# Tuning an antibody against MPT70

The starting design is an antibody Fv aimed at the bacterial immunogenic protein MPT70. All structures and binding changes here are computed, with nothing measured in the lab.

Target: MDNTLRGTGPFTLFAPIDKAFERLPQETKDTLWANKSKLKQVLSYHVVKGKLTADDLKDGQQIQTLEGHKFTVRRDGGTIYIDKAVLKVSNIPCSNGELHVLEDVIMPPLAK

Starting design: VH: EVQLVESGGGLVQPGGSLRLSCAASGFTFSDYRMHWVRQAPGKGLEWVGLIYLKKGTAIYDPKFQDRATISADNSKNTAYLQMNSLRAEDTAVYYCARTSAISLKYWGQGTLVTVSS VL: DIQMTQSPSSLSASVGDRVTITCRASRDISGYLNWYQQKPGKAPKVLIYYADRLQEGVPSRFSGSGSGTDYTLTISSLQPEDFATYYCLQSINNLWTFGQGTKVEIK

Computed backbone of the complex, before any changes:
């Protein structure tokens, strides 16, 4: 993950709060701890190439992640959702892009 | 308080058109999506389409694509459904509904359209 | 286009029964599945969203579960006010689809 973010920027990171990881079902946490490939897949799903501000996140938009699948942006009364997750804090500037804080962990779609 | 009120239903001849209105209040209209859903008497719910109220872009179930138009007038907080070339099977109660997260939480009371031969 | 197959189409049950209704999507909908209750002459009412999240104000006897293509609504102990028609709705993309409905009747 670190090496990917060191590459050509800019990137946008959608970072879950610590409580979001704690709320995952224990079975899910056990699976991620046991499988580095799956953990990398989940982490990559939280990263998008390019700089995206909150205003750039349009209702109904599907955005491709570094994992490969797209997540869906939804706006509901000023609240922005990335898949199921509420975007808690937005537009945190970084030297290599943009940082947003998510209430929940987002999961890539099932392969099958 | 969120309120949605449909109007414009009634009796229509086959081959005719309908234009339904959905008057909205209690929220910032353009911040949401509006959906149209219909239900024939004794039958299930059928999704017709939606409109992104900020952009004015509408999306339809393919079944209605060639004869339905969903639009809005943001200055009037009102969404519209226009349907042409009506048939008996278009007889239904027509609802408008607003999103809450990824679901349809707020619904109007519905307006009945009867297409009689 | 995503098709939703809901089963059963109807069932008869007694007060206190555990009721299970299922929906199957024609492809992975990743938990974007909602459940609605509708009584005659009324607009539908959302019970469950995001597969397993209970809508505020809905009794805890209602629960949702499932992932991928298969989803379930459970009523743990059926009450007299629960006799209604239930619909699932997939909302993963911009083209939404209802299931055909399940009518729950008094035995």
């Amino acid at each position: 993950m670190d090496n990917t973010l060191r590459g050509t920027g800019p990137f946008t990171l959608f970072a879950p709060i610590d409580k979001a990881f704690e709320r995952l079902p224990q079975e899910t946490k056990d699976t991620l701890w046991a499988n580095k490939s799956k953990l990398k897949q989940v982490l990559s799903y939280h990263v998008v190439k390019g700089k995206l501000t909150a205003d750039d996140l349009k209702d109904g938009q599907q955005i491709q992640t570094l994992e490969g699948h797209k997540f869906t942006v939804r706006r509901d009364g000023g609240t922005i959702y990335i898949d199921k997750a509420v975007l808690k804090v937005s537009n945190i500037p970084c030297s290599n892009g943009e940082l947003h804080v998510l209430e929940d962990v987002i999961m890539p779609p099932l392969a099958k | 308080e969120v309120q949605l009120v449909e109007s414009g239903g009634g009796l229509v001849q086959p081959g005719g058109s309908l234009r339904l209105s959905c008057a909205a209040s209690g929220f910032t209209f353009s911040d949401y999506r509006m959906h149209w859903v219909r239900q024939a008497p004794g039958k299930g719910l059928e999704w017709v389409g939606l409109i992104y109220l900020k952009k004015g872009t509408a999306i339809y179930d393919p079944k209605f694509q060639d004869r339905a138009t969903i639009s809005a007038d943001n200055s009037k907080n009102t969404a519209y459904l226009q349907m042409n070339s009506l048939r008996a099977e278009d007889t239904a109660v027509y609802y408008c509904a607003r999103t809450s997260a990824i679901s349809l939480k707020y619904w109007g009371q519905g307006t009945l359209v009867t297409v009689s031969s | 286009d995503i098709q939703m197959t809901q089963s059963p189409s109807s069932l008869s049950a007694s007060v206190g029964d555990r009721v299970t209704i299922t929906c199957r999507a024609s492809r992975d909908i990743s938990g974007y599945l909602n459940w609605y209750q509708q009584k005659p002459g009324k607009a539908p009412k959302v019970l469950i969203y995001y597969a397993d999240r209970l809508q505020e104000g809905v009794p805890s006897r209602f629960s949702g579960s499932g992932s991928g293509t298969d989803y379930t609504l459970t009523i743990s102990s059926l009450q007299p006010e629960d006799f209604a028609t239930y619909y699932c709705l997939q909302s993963i993309n911009n083209l939404w689809t209802f299931g055909q409905g399940t009518k729950v009747e008094i035995k």

Numbering runs sequentially along each chain, without an antibody scheme. Antibody residues are marked heavy or light, and the rest belong to the target.

The heavy chain sits over target D59, G60 and the stretch from R74 to G77, with CDR-H3 also reaching Y81. The light chain meets R74, D83, K84 and L110. Each mutant is built on the current lead, the best design so far.

## 1. Heavy Y32R, light Y32K

Q: Heavy Y32 rests against D76 and G77, and light Y32 against D83. Is heavy Y32R with light Y32K predicted to bind more strongly than the starting design?

A: No, weaker, and the complex cannot be modelled reliably. Positive charges near aspartates look attractive, but may not compensate for losing the flat rings.

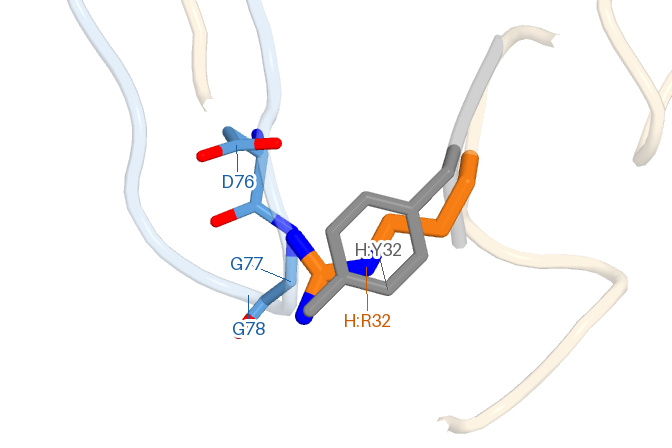
Heavy Y32R, overlaid on the starting pose near D76 and G77, with the old side chain gray, the new one orange and target residues blue. The close-ups each come from a single predicted structure, whose polar contacts are dashed; the text goes by what most predictions agree on, which may be fewer bonds.

## 2. Light Y32R, R53D, I92W, N93E

Q: Light Y32 contacts D83, light R53 grazes K84 and D104, and light N93 grazes R74, which the light I92 backbone hydrogen-bonds. Between the lead and light Y32R, R53D, I92W and N93E, which is predicted to bind better?

A: The lead. The mutant's placement is uncertain, and the charge changes cannot be separated from the added bulk.

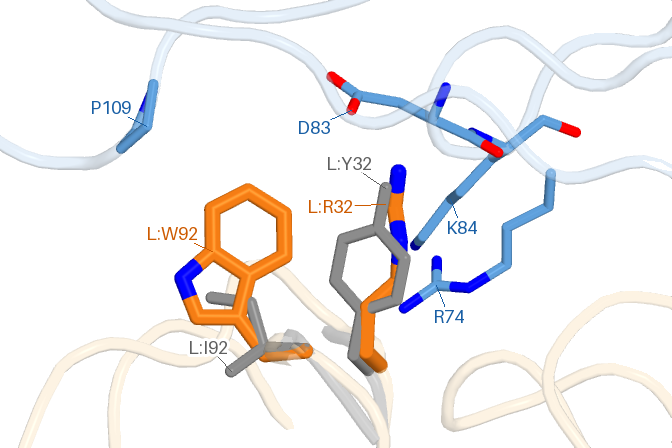
Light Y32R and I92W, overlaid on the lead's pose near R74, D83 and K84.

## 3. Heavy Y52E, light G31A

Q: Heavy Y52 lies against D59 and G60, while light G31 has no consistent contact. Is predicted binding better after heavy Y52E and light G31A?

A: It's worse, with no dependable pose. Glutamate may repel D59, though losing glycine's flexibility could also matter.

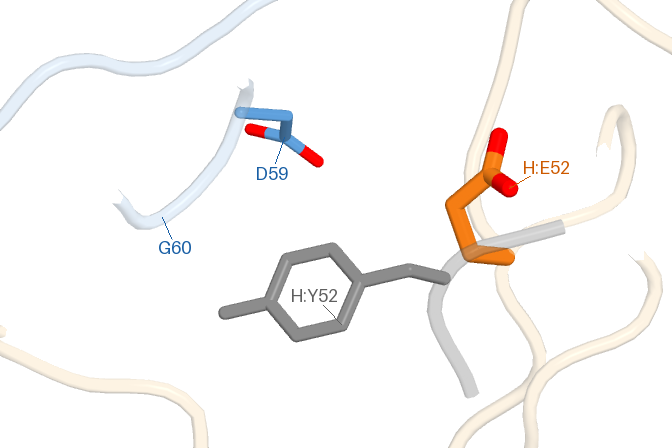
Heavy Y52E beside D59 and G60.

## 4. Heavy S100L, light S30K, Y32L, D52A

Q: Heavy S100 brushes D76, and light S30 brushes K84, P109 and L110. Light Y32 contacts D83, while light D52 has no steady partner. Is heavy S100L with light S30K, Y32L and D52A predicted to be better, worse or the same?

A: Worse, and its position is unresolved. Removing the ring beside D83 is one possible cause.

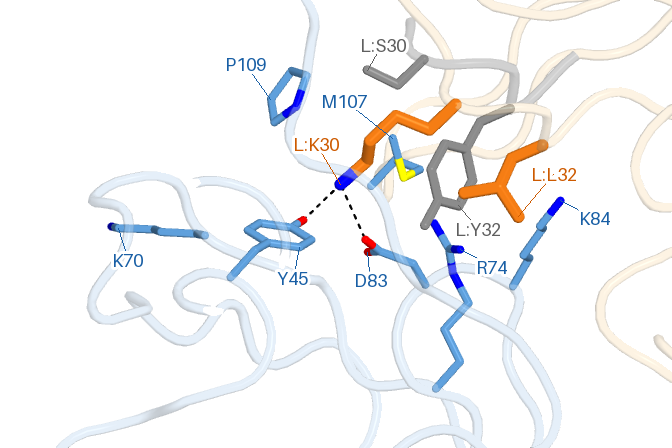
Light S30K and Y32L near D83, K84 and P109.

## 5. Heavy R33F, S100A

Q: Heavy R33 forms a salt bridge with D59 but sits against the like-charged R74. Heavy S100 skims D76. Do heavy R33F and S100A gain or lose predicted affinity?

A: They lose it, and no clear pose emerges. Phenylalanine gives up the salt bridge while remaining bulky, which may be a poor trade.

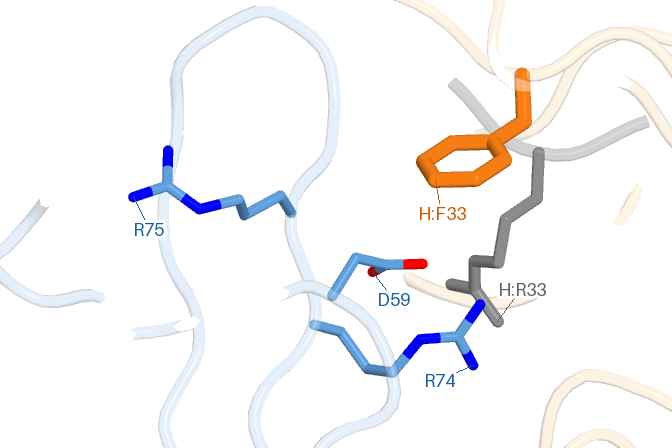
Heavy R33F near D59 and R74.

## 6. Heavy T99R, light Y50E

Q: Heavy T99 hydrogen-bonds D76, and light Y50 leans on K84. Should heavy T99R with light Y50E be expected to keep, gain or lose binding?

A: Likely to lose it, with no trustworthy pose, so the starting design remains the lead. Both new charges complement their neighbors on paper, but may fit less well than the groups they replace.

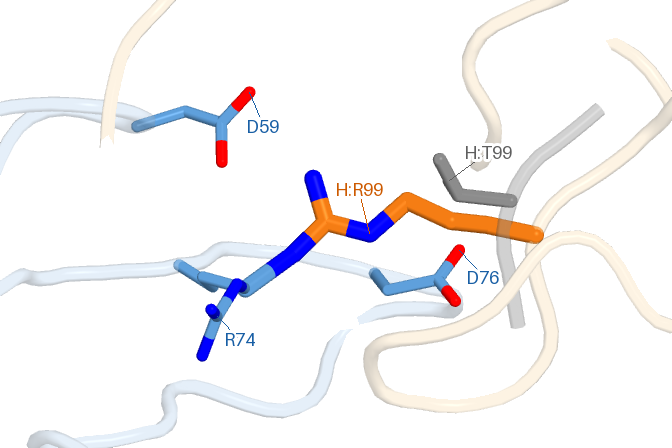
Heavy T99R near D59, R74 and D76.

## 7. Heavy K55Y, A101P

Q: Heavy K55 has no lasting contact. Heavy A101 touches Y81, and its backbone hydrogen-bonds D76. Is the mutant with heavy K55Y and A101P a stronger predicted binder?

A: Yes, and both substitutions carry forward. Heavy Y55 lies against D59 and hydrogen-bonds its backbone, while heavy P101 nestles among R74, D76 and Y81. The hydrogen bonds from heavy 99 and 101 to D76 disappear. New packing, perhaps with a stiffer CDR-H3, may outweigh that loss.

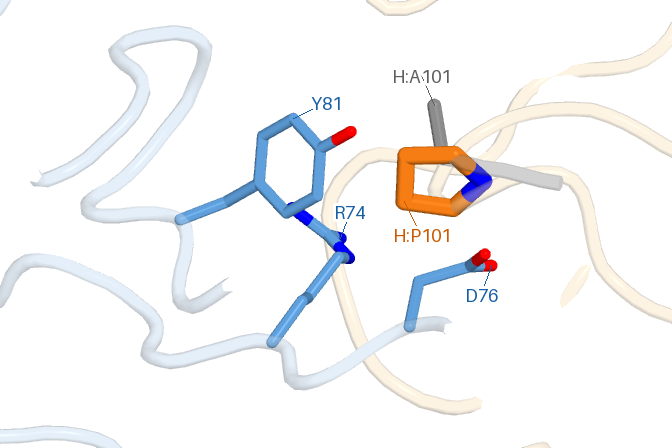
Heavy A101P among R74, D76 and Y81.

## 8. Light S30R, Y32F

Q: Light S30 just reaches P109, and light Y32 contacts D83. Which ranks higher for predicted binding, light S30R with Y32F or the current lead?

A: The mutant appears stronger and becomes the lead. Light R30 forms a salt bridge with D83, hydrogen-bonds Y45 and lies against P109. Light F32 keeps the D83 contact, and light N94 now meets G60. Arginine's reach plausibly helps, although the substitutions are not tested separately.

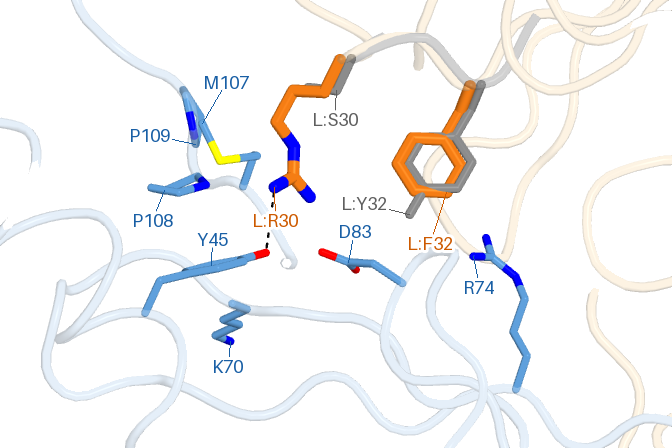
Light S30R and Y32F near Y45, D83 and P109.

## 9. Heavy R33A, I102W, light D28E, I92V

Q: Heavy R33 pairs with D59 and sits against R74, which heavy I102 also contacts. Light D28 now only grazes P109, and the light I92 backbone bonds to R74. Does predicted binding improve with heavy R33A and I102W plus light D28E and I92V?

A: Yes, by a wide margin, and all are kept. Heavy W102 spreads across T72, R74 and D83, hydrogen-bonding the D83 backbone. Light E28 settles against P109, while heavy A33 and light V92 make only glancing contact.

The D59 salt bridge goes, as do the light-chain backbone bonds to R74. In exchange, R74 gains contact with heavy Y52 and a bond to the heavy P101 backbone, and heavy T99 regains D76. Trading a nearby positive charge for aromatic surface may suit R74.

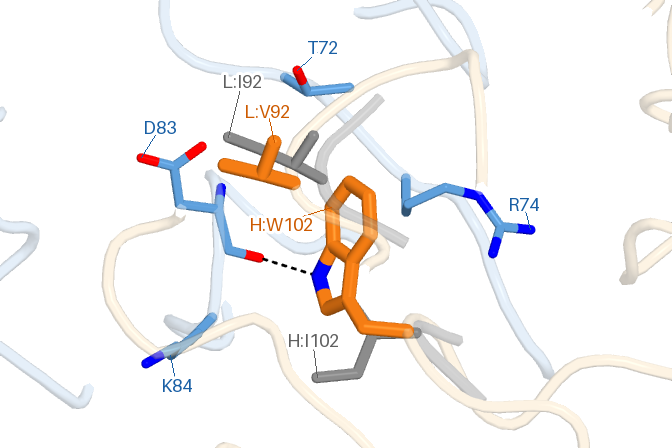
Heavy I102W and light I92V near T72, R74 and D83.

## 10. Heavy Y32F, light Y50F

Q: Heavy Y32 covers D76 and G77, and light Y50 contacts K84. Do heavy Y32F and light Y50F make predicted binding better, worse or the same?

A: Worse. Both rings keep their partners, and light N93 even gains a hydrogen bond to Q62. The contacts do not explain why removing the hydroxyls costs anything.

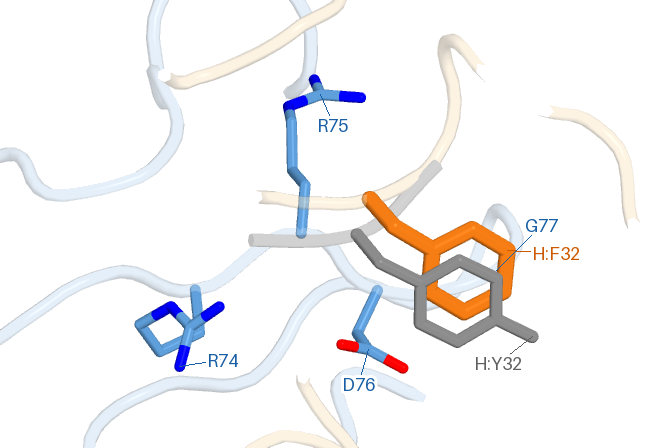
Heavy Y32F beside D76 and G77.

## 11. Heavy Y55S, S100A

Q: Heavy Y55 now rests on K58 and D59, and heavy S100 skims D76. Is affinity predicted to rise or fall with heavy Y55S and S100A?

A: It rises, making this the current lead. Heavy S55 has no steady contact and heavy A100 still only skims D76, so the contacts leave the gain unexplained. The ring at heavy 55 appears dispensable.

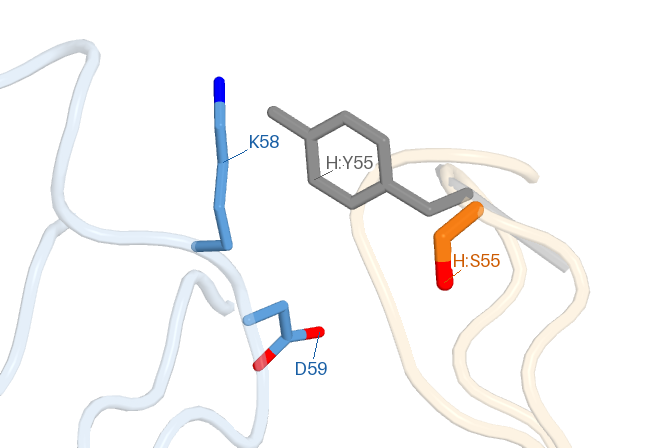
Heavy Y55S near K58 and D59.

## 12. Heavy Y32N, P101A, light R30K, F32I

Q: Heavy Y32 covers D76 and G77, and heavy P101 meets R74, D76 and Y81. Light R30 links Y45, D83, K84 and M107 through P109, while light F32 contacts D83 and K84. Are heavy Y32N and P101A with light R30K and F32I expected to keep, gain or lose binding?

A: Likely to lose a great deal, with no reliable pose. Lysine preserves charge but lacks arginine's spread of hydrogen-bond donors. The lost rings could matter just as much.

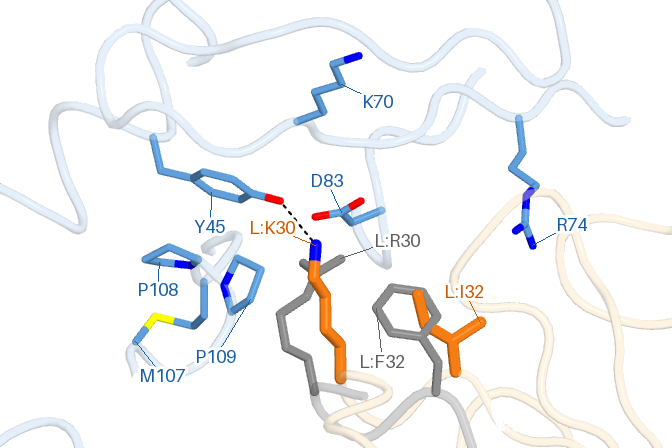
Light R30K and F32I near Y45, D83 and P109.

## 13. Heavy W102S, light F32W

Q: Heavy W102 spans T72, R74 and D83, beside light F32 on D83 and K84. Is heavy W102S with light F32W predicted to beat the lead?

A: No, it is far weaker and cannot be placed with confidence. Serine offers little of tryptophan's surface, and a larger ring on the light chain apparently cannot compensate.

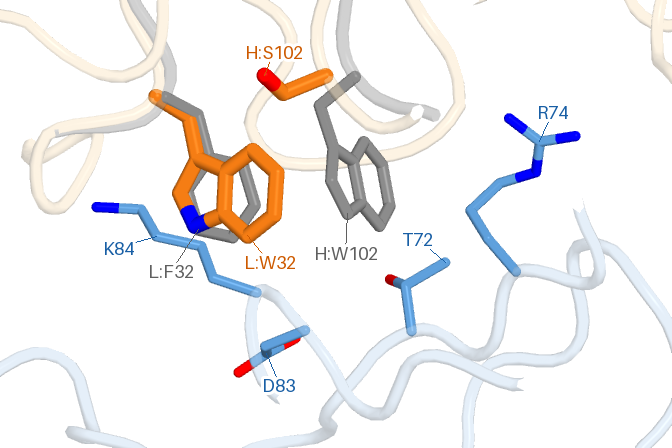
Heavy W102S and light F32W, overlaid on the lead's pose near T72, R74, D83 and K84.

## 14. Heavy P101L, light F32P

Q: Heavy P101 fits against R74, D76 and Y81, and light F32 against D83 and K84. How does heavy P101L with light F32P rank against the lead?

A: The lead is predicted to bind far more strongly, and the mutant's pose is uncertain. Removing proline from one loop and adding it to another could reshape both.

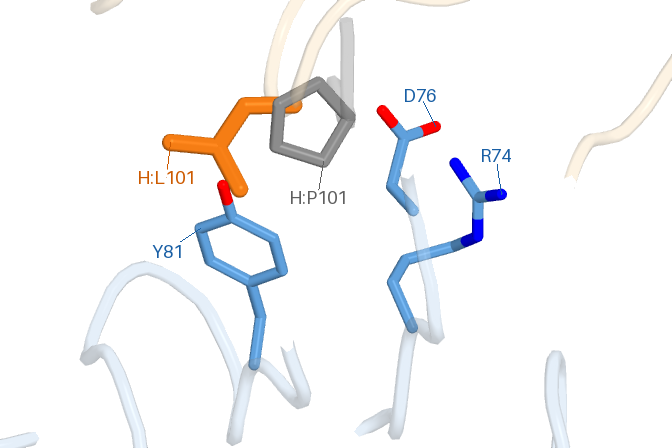
Heavy P101L, overlaid on the lead's pose near R74, D76 and Y81.

## 15. Heavy D31N, A100L, P101A, light R30S

Q: Heavy D31 bonds backbone to backbone with G77, heavy A100 brushes D76, and heavy P101 contacts R74, D76 and Y81. Light R30 reaches Y45, D83, K84 and M107 through P109. Is predicted binding better after heavy D31N, A100L and P101A with light R30S?

A: It's much worse, with no settled pose. Serine cannot span arginine's network, though the heavy-chain substitutions may contribute too.

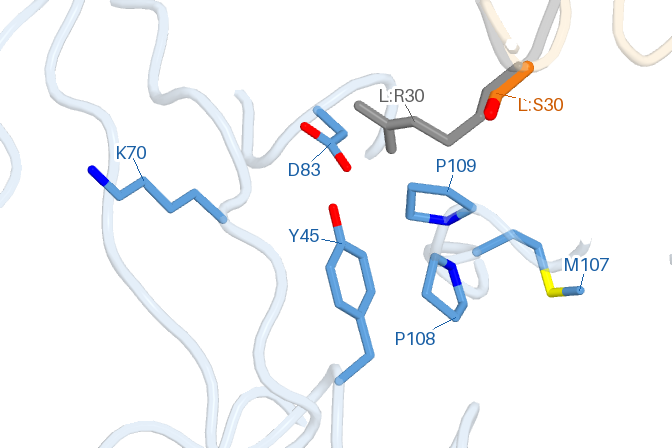
Light R30S, overlaid on the lead's pose near Y45, D83 and P109.

## 16. Heavy A33R, light V92I

Q: Heavy A33 lightly touches R74, as light V92 does T72. Are heavy A33R and light V92I, which restore the starting residues, predicted to be better, worse or the same?

A: Far worse. The D59 salt bridge returns, and the light S91 and N93 backbones bond to R74. But heavy R33 again sits against R74's positive charge, heavy Y52 and P101 lose their packing with R74, and heavy Y52 leaves G60. At least one of the smaller residues matters, probably by letting R74 settle against the heavy chain.

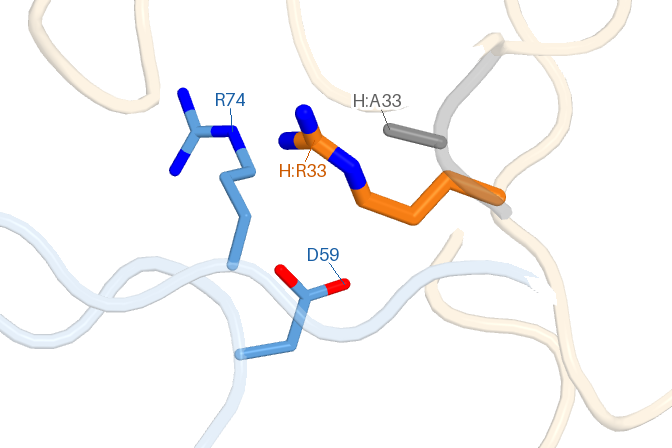
Heavy A33R near D59 and R74.

## 17. Heavy Y32N, A33T, Y52W, W102I

Q: Heavy A33, Y52 and W102 surround R74. Heavy Y52 also meets D59 and G60, heavy W102 meets T72 and D83, and heavy Y32 covers D76 and G77. Do heavy Y32N, A33T, Y52W and W102I gain or lose predicted affinity?

A: They lose it heavily, leaving no credible pose. Reshaping the surroundings of R74 may be responsible, but no single substitution can be blamed.

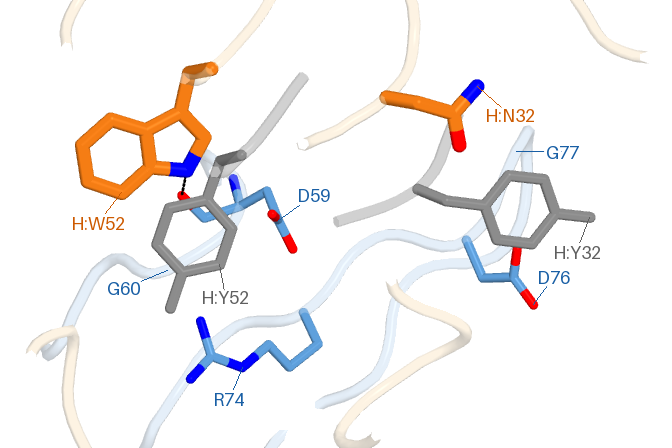
Heavy Y52W and Y32N near D59, G60, R74, D76 and G77.

## 18. Heavy W102Y, light E28Y

Q: Heavy W102 covers T72, R74 and D83, and light E28 rests on P109. Should heavy W102Y with light E28Y be expected to keep, gain or lose binding?

A: Likely to lose much of it. Heavy Y102 keeps those partners and hydrogen-bonds the T72 and D83 backbones. Light Y28 contacts P109 and K112 and bonds to the L110 backbone, and further light-chain bonds form to T72 and R74. Yet heavy Y52 and P101 again lose their packing with R74, and heavy Y52 leaves G60. The extra hydrogen bonds apparently cannot replace that fit.

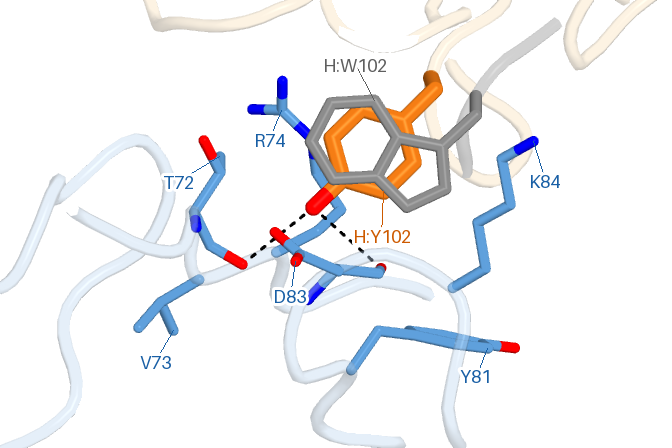
Heavy W102Y near T72, R74 and D83.

## What MPT70 wants from a binder

The best design is mutant 11, with a confidently modelled interface and far better predicted binding than the start. It carries heavy R33A, K55S, S100A, A101P and I102W, plus light D28E, S30R, Y32F and I92V.

Final design: VH: EVQLVESGGGLVQPGGSLRLSCAASGFTFSDYAMHWVRQAPGKGLEWVGLIYLKSGTAIYDPKFQDRATISADNSKNTAYLQMNSLRAEDTAVYYCARTAPWSLKYWGQGTLVTVSS VL: DIQMTQSPSSLSASVGDRVTITCRASREIRGFLNWYQQKPGKAPKVLIYYADRLQEGVPSRFSGSGSGTDYTLTISSLQPEDFATYYCLQSVNNLWTFGQGTKVEIK

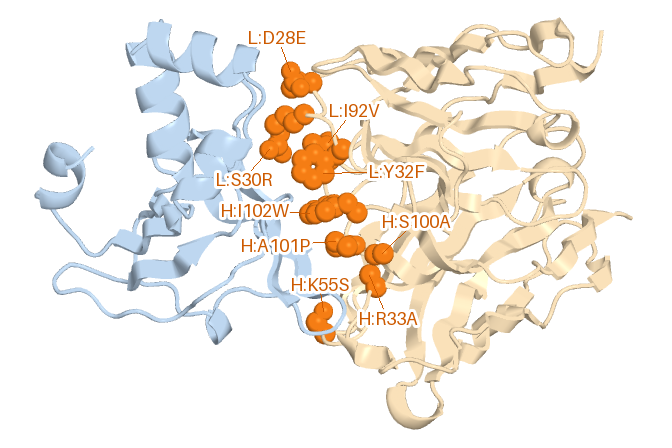
The final complex, with the target pale blue, the antibody pale orange and side chains that differ from the start as orange spheres.

Since the substitutions come in groups, preferences at individual positions are inferences. The predictions favor surrounding R74 with rings: tyrosine at heavy 52, proline at heavy 101 and tryptophan at heavy 102, alongside a small alanine at heavy 33 and valine at light 92.

Around D83 and K84, they favor arginine at light 30, which also reaches Y45 and M107 through P109, phenylalanine at light 32 and tyrosine at light 50. Light E28 adds contact with P109. At D76 and G77, they favor keeping heavy D31, Y32 and T99, while heavy 55 and 100 can stay small.

The predictions argue against crowding R74 with another positive charge and against swapping interface rings for charged side chains just to match a neighbor. They also caution against adding salt bridges or hydrogen bonds at the expense of the heavy chain's fit around R74.